Designing a minibinder against a VapC family toxin

The target was a VapC family toxin from a type II toxin-antitoxin system of Gemmatimonadota. Its binding site combined an exposed strand edge, a neighbouring hydrophobic patch and a rim of polar and charged residues.

Target sequence: MLTSRLAATDLLVMDTHVWVWVSGEAGGTGQIRSDALPTIEDAARSRRLFVCAASVWEIALKAERGTVLVSGDLRSWERDQHQYPGVRILSIDSRLAIDSTQLPRWLRKRDGREHRDPNDRFIVATTRRLNGVLLTCDEEILEYARQGHLRAYDACP

Starting binder, 67 residues: RPRYIVWSELPPDASPEARRARRRFLRRFFAANGDPDELRRVGRRAYREAKRNGADPRLFTVSVRRR

Backbone model:
């Protein structure tokens, strides 16, 4: 289900890019809808703001490939995430790993082929487990939500 | 020493136009030489250019963190 409104009690999951934008010094200003920023900040303060460990893996893998650059080293970057107030990183346990392979059939909007990106599947499975709302700008995920397979919020202005 | 993360991955079938945009983005990033204010400008410019051109704003991102 695609939602245009975030409730004060919602559990919020960020995908990788939303997390990267929000964690910057400007707090996502310009990249994230301005009306969502206070809600994200409130969720962080009340420990309702989550990121799946799949996003950590995605950043680390792409840093090794050279398509993502992280200042300093990956271990220092990872430690700083645990010091960022309010964001909670959720691990991928064996049940979640299985759940990610059992999602409702997911066909890509752009070409009709099966959506197989493991990180997107882990993030969606995490959101479904929490009965939370996924903050994302990814049109394939937003379409999947529109079909009723998760709750999502379009974070892009 | 500012902390930052830079994203510049393109899909394998990216257009020549997208590849030219990536080269411009990286040139600006390296010219910033780690300066946090310049890095923020690079990030904002990349976002605005993507939105203006109907491109995916996630393709070229600079996020600068405070320690």
């Amino acid at each position: 289900m695609l939602t245009s409104r975030l409730a004060a009690t919602d559990l919020l999951v960020m995908d990788t890019h939303v997390w990267v934008w929000v964690s910057g010094e400007a707090g996502g200003t310009g990249q994230i809808r301005s009306d969502a920023l206070p809600t994200i900040e409130d969720a962080a303060r009340s420990r309702r703001l989550f990121v799946c460990a799949a996003s950590v893996w995605e950043i680390a893998l792409k840093a090794e490939r050279g398509t993502v650059l992280v200042s300093g080293d990956l271990r220092s970057w990872e430690r700083d995430q645990h010091q960022y107030p309010g964001v909670r990183i959720l691990s991928i346990d064996s049940r979640l790993a299985i759940d990610s392979t059992q999602l409702p059939r997911w066909l890509r909007k752009r070409d009709g082929r099966e959506h197989r990106d493991p990180n997107d599947r882990f993030i969606v499975a995490t959101t479904r487990r929490l009965n939370g709302v996924l903050l994302t700008c990814d049109e394939e995920i937003l379409e999947y939500a529109r079909q009723g397979h998760l709750r999502a919020y379009d974070a892009c202005p | 020493r500012p902390r930052y993360i830079v994203w510049s991955e393109l899909p394998p079938d990216a257009s020549p136009e997208a590849r030219r945009a990536r080269r411009r983005f990286l040139r600006r990033f390296f010219a910033a030489n780690g300066d946090p204010d310049e890095l923020r400008r690079v990030g904002r410019r990349a976002y605005r250019e993507a939105k203006r051109n109907g491109a995916d704003p996630r393709l070229f991102t600079v996020s600068v963190r405070r320690r």

All structures and binding changes were computed, not measured in a laboratory.

In the starting model, the binder's first strand paired with the target's backbone at L69 and S71. Binder I5 rested on target V20, I59, V68 and V70, and binder W7 on target T16, H17, E58, K62 and V68. The binder's second strand ran past target W21 and E25, and its two helices added flanking contacts.

Each mutant was made from, and compared with, the reference: the best design so far, initially the starting binder. Substitutions were always in the binder, and target residues are identified as such.

1. R40K changed a second-helix arginine that formed a salt bridge with target E25, and S63A a second-strand serine hydrogen-bonded to the backbone of target V20 and G24. When both were applied, predicted binding rose sharply, and this mutant became the reference. K40 kept the salt bridge, A63 lay against target V20 without the hydrogen bonds, and binder I5 now reached target W77. Alanine may have suited the hydrophobic patch, although neither substitution was tested alone.

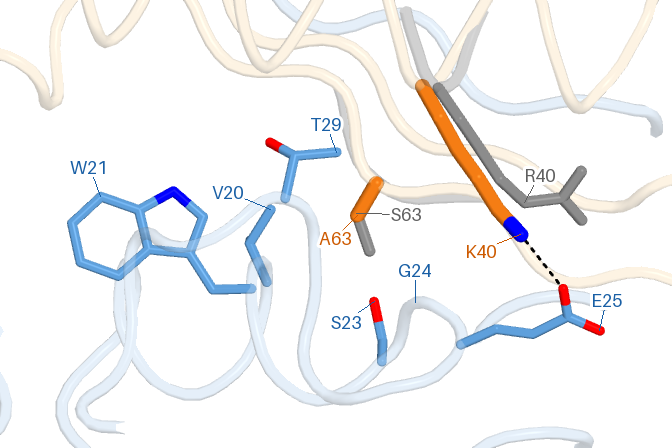
S63A and R40K, with old side chains in gray, new ones in orange, and target residues including V20, G24 and E25 in blue. Dashes in these pictures mark polar contacts in a single prediction; the text counts only contacts that most of the models share.

2. V64T and R65K altered the second strand, where V64 paired with the backbone of target E25, and R65 touched target E25 and Y84 and bridged to target D80. Carrying both, the binder was probably far weaker than the reference. It could not be placed reliably on the target, so the cost of these conservative changes went unexplained.

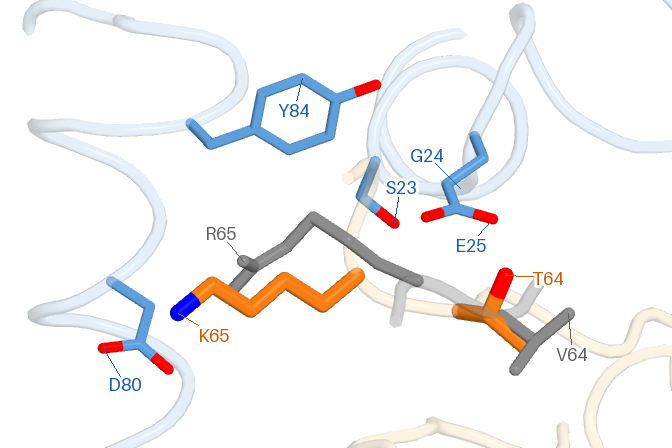
R65K and V64T, laid onto the reference pose near target E25, D80 and Y84.

3. R22M replaced a first-helix residue grazing target G66 and T67, and Y47H a second-helix residue resting on target Q31. Binding was evaluated for the pair, which hurt it badly in the prediction. M22 had no lasting contact, while H47 added a hydrogen bond to the backbone of target G30. Binder Y4, E9 and R65 each lost some packing, suggesting a wider disturbance.

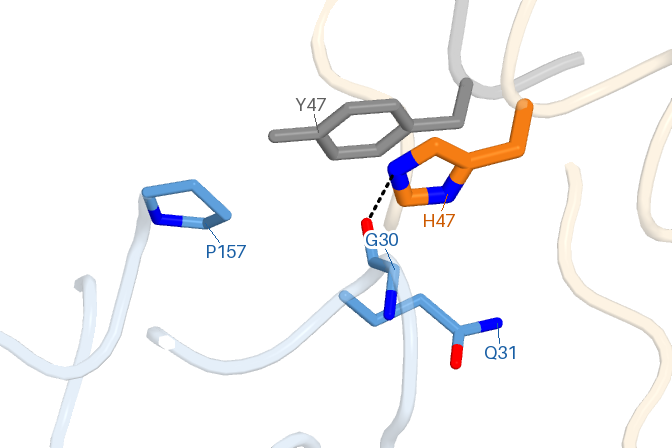
Y47H beside target G30, Q31 and P157.

4. S8D changed a loop serine hydrogen-bonded to the backbone of target T67, while K40R restored arginine at the salt bridge to target E25. With these applied, predicted binding fell steeply. The binding geometry became uncertain. Aspartate cannot donate a side-chain hydrogen bond as serine does, which may have mattered, but the reversion could also have contributed.

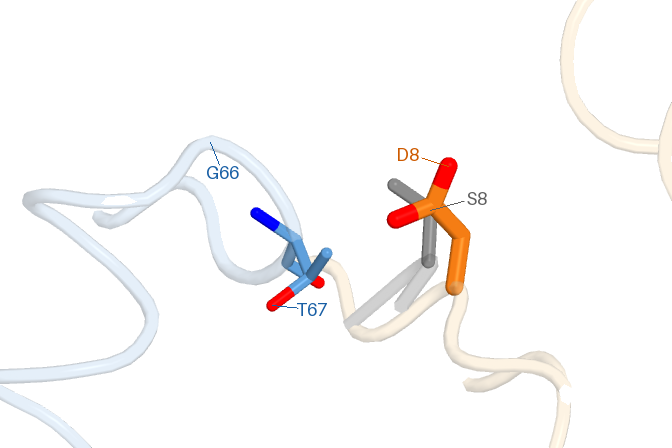
S8D beside target G66 and T67.

5. V62T and V64F replaced second-strand valines, the former brushing target T29 and the latter backbone-paired with target E25. Carrying them, the binder was probably much weaker than the reference. No dependable complex emerged. Both valines may have supported the strand within the binder's own fold.

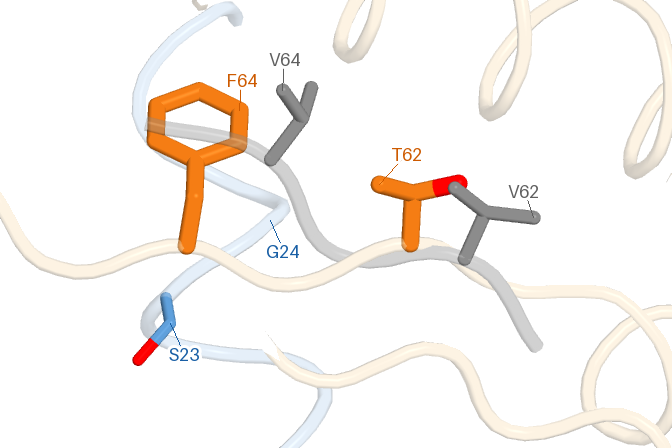
V64F and V62T near target S23 and G24.

6. R22Y changed the arginine at the fringe of target G66 and T67, and Y47L the tyrosine against target Q31. When evaluated, the pair greatly hurt predicted binding. The binder's placement was unresolved. Mutant 3 had altered the same positions, so at least one original residue was probably useful.

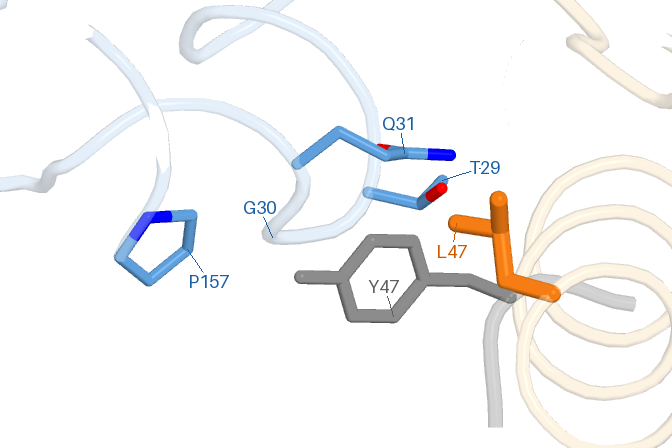
Y47L, laid onto the reference pose near target T29, G30 and Q31.

7. F29Y added a hydroxyl to a first-helix ring lying on target L69, and R58Q replaced a loop arginine touching target H17 and W21. With both applied, predicted binding went up, and this mutant became the reference. Y29 stayed on target L69 and Q58 on target W21, while binder A63 lost contact with target V20. The contacts did not explain the gain, but a positive charge at position 58 appeared dispensable.

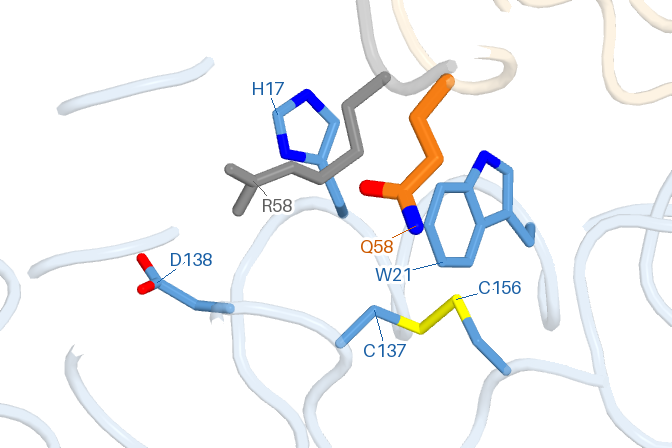
R58Q beside target H17, W21 and D138.

8. S8N changed the serine bonded to the backbone of target T67, and A55L enlarged a loop residue with no persistent target contact. Carrying both, the binder was probably far weaker than the reference. No trustworthy pose was found. Leucine might have crowded its own loop, but this pair alone could not separate the two effects.

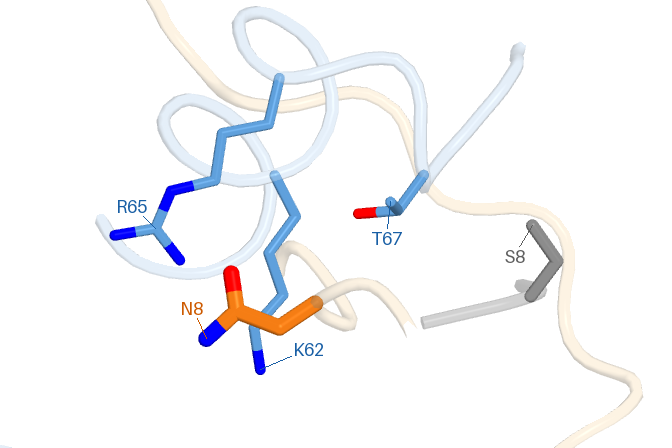
S8N, laid onto the reference pose near target K62, R65 and T67.

9. R22T and R44N removed helix arginines, one skimming target G66 and T67 and the other lying against target T29. Binding was computed for the pair, which hurt it severely. The binder had no well-defined position. Threonine and asparagine both favor helices less than arginine, so the fold may have suffered.

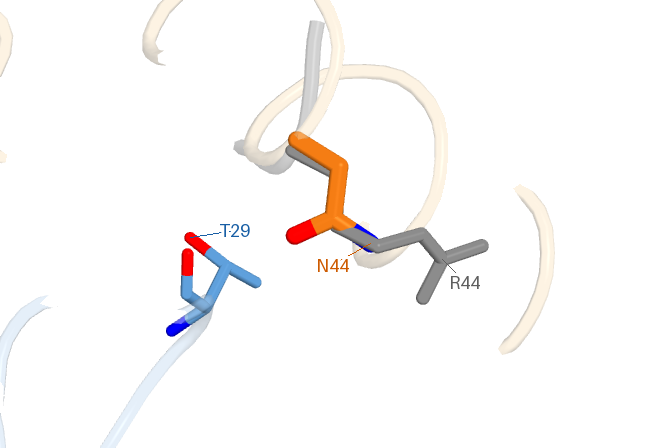
R44N, laid onto the reference pose beside target T29.

10. G43N added a side chain where the second helix grazed target T29, and Q58R returned arginine to the position touching target W21. Once these were applied, predicted binding dropped sharply. The complex was poorly defined. Earlier designs had docked with R58, making crowding by N43 a plausible but unproven cause.

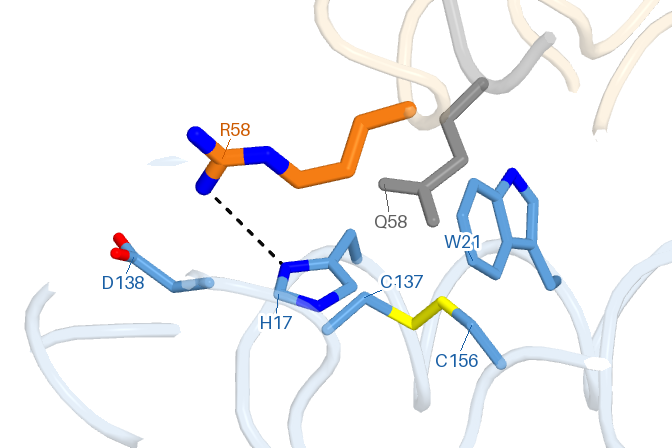
Q58R beside target H17, W21 and D138.

11. E9K reversed the charge of a loop residue that touched target T67 and bridged to target K62, while Y47L replaced the ring on target Q31. With this pair, the binder was probably much weaker than the reference. Its contacts could not be assigned reliably. Repulsion between K9 and target K62 was plausible, though Y47L had also appeared in mutant 6.

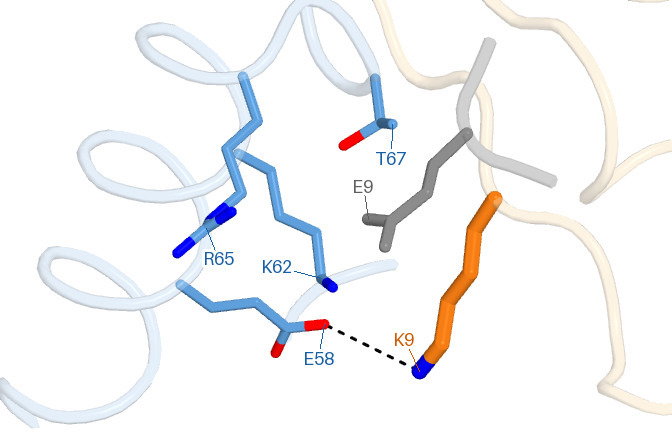
E9K near target E58, K62, R65 and T67.

12. Y29E replaced the ring on target L69, and Q58F the glutamine on target W21. Binding was modelled for both together, and they hurt it greatly. F58 spread across target W21, Q31 and C156, but E29 scarcely reached target L69, and binder W7 lost a hydrogen bond to target H17. Putting a charge beside the target's leucine may have outweighed the added packing.

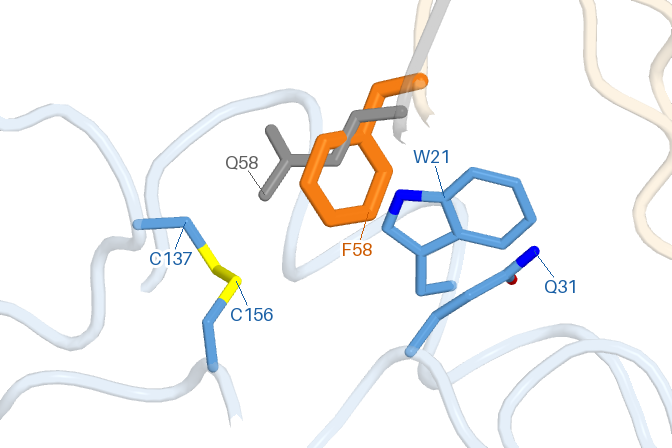
Q58F beside target W21, Q31, C137 and C156.

13. E9M and K40L put hydrophobic residues in place of the salt-bridge partners of target K62 and E25, respectively. With both applied, predicted binding went far down. No convincing arrangement emerged. Neither new side chain could pair with a charge, which probably weakened the hold on the site's rim.

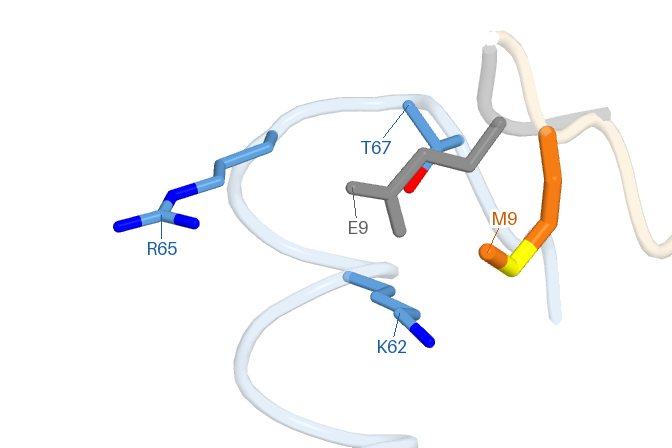
E9M near target K62, R65 and T67.

14. T61D changed a second-strand threonine that touched and hydrogen-bonded to target W21, and R65L the arginine against target E25 and Y84. Carrying these, the binder was probably far weaker than the reference. Its pose was uncertain. Partly burying aspartate against tryptophan could have been costly, as could losing arginine's reach.

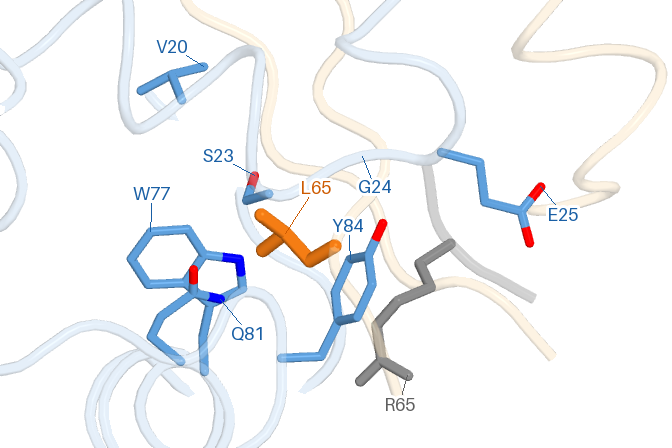
R65L, laid onto the reference pose near target E25, W77 and Y84.

15. K40R lengthened the partner of target E25, and T61D again replaced the threonine on target W21. In the computed evaluation, the pair hurt binding badly. Again the binder could not be positioned with confidence. Aspartate at 61 was a shared suspect with mutant 14, but so was K40R with mutant 4.

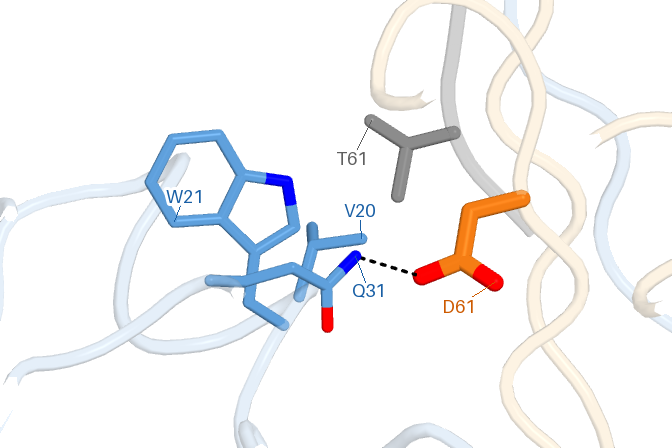
T61D beside target V20, W21 and Q31.

16. K40Q neutralized the lysine bridging to target E25, and R65V shortened the side chain lying on target E25 and Y84. When both were applied, predicted binding fell steeply. Q40 hydrogen-bonded to the backbone of target E25, and V65 only brushed target S23 and G24. Binder R66 exchanged its backbone hydrogen bond to target E25 for a salt bridge, which apparently did not compensate for the lost contacts.

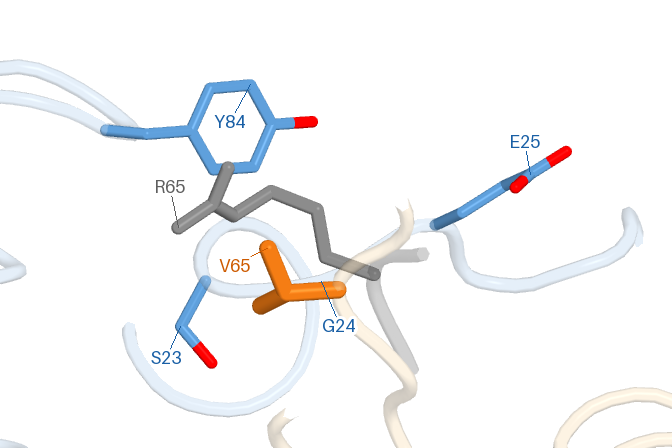
R65V near target S23, G24, E25 and Y84.

17. S8N again replaced the serine bonded to target T67, this time alongside F30Y, at a position without steady target contact. Carrying both, the binder was probably stronger than the reference, which it replaced. N8 kept the backbone pairing, rested on target T67 and hydrogen-bonded to the backbone of target G66 and T67. Binder V6 gained packing on target L69, binder W7 lost its hydrogen bond to target H17, and Y30 made no lasting target contact. Asparagine's longer reach may have helped, though an indirect effect of Y30 remained possible. This also cast suspicion on A55L in mutant 8.

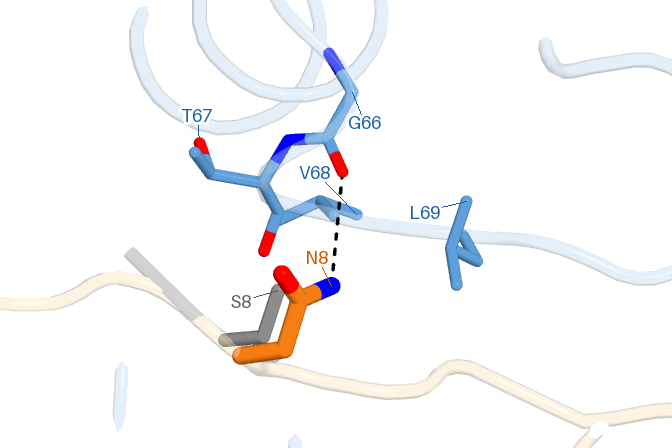
S8N beside target G66, T67, V68 and L69.

18. E9P replaced the glutamate bridging to target K62, and Y47E a tyrosine that by now only skimmed target T29, G30 and Q31. Binding was evaluated for the pair, which was predicted to hurt it severely. No reliable pose remained. Proline could not form the salt bridge and may have distorted the loop, while E47 may have added a cost of its own.

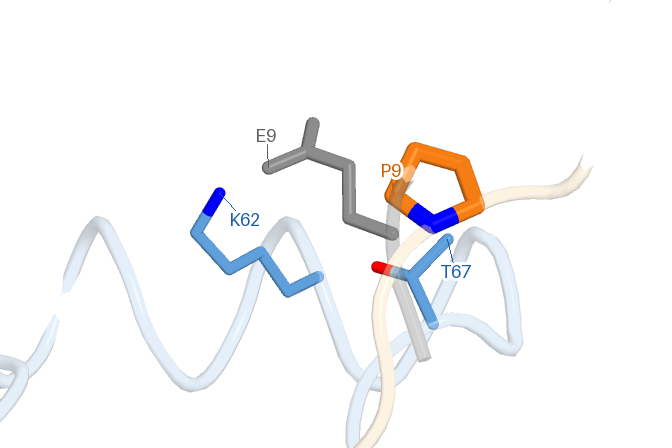
E9P beside target K62 and T67.

The best design was mutant 17, which carried S8N, F29Y, F30Y, R40K, R58Q and S63A. Its interface was modelled with confidence, and its predicted binding was far better than that of the starting binder.

Final sequence: RPRYIVWNELPPDASPEARRARRRFLRRYYAANGDPDELKRVGRRAYREAKRNGADPQLFTVAVRRR

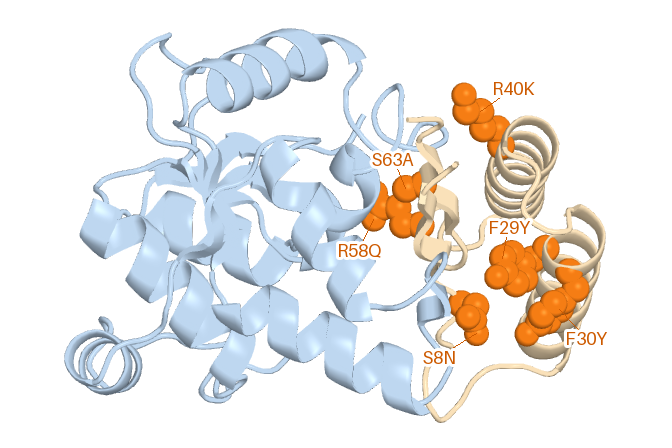
The final complex, with the target in pale blue, the binder in pale orange and side chains that differ from the start as orange spheres.

Against this target, the predictions favored a binder whose positions 4, 6 and 8 paired with the backbone of target S71, L69 and T67, with hydrophobic I5 and aromatic W7 covering the patch around target V20 and V68. Those two side chains were never varied, so their importance was inferred from contacts alone. Position 8 did best with a neutral hydrogen-bond donor, and position 29 with an aromatic ring on target L69.

At the rim, the predictions favored complementary charges: binder R3 with target D80, binder E9 with target K62, and binder K40 with target E25. The best design set neutral, polar Q58 and T61 against target W21, kept position 63 small, paired V64 with the backbone of target E25, and laid the long side chains of R44 and R65 on target T29 and Y84.

The predictions disfavored mutants that removed the charge pairs at 9 or 40, placed acids at 8, 29 or 61, or shortened R65. Mutants that changed R22, G43, Y47, A55 or V62 also fared poorly, so slight contact with the target was no assurance that a position was free to vary. Because the substitutions came in pairs, each preference for a single residue remained an inference.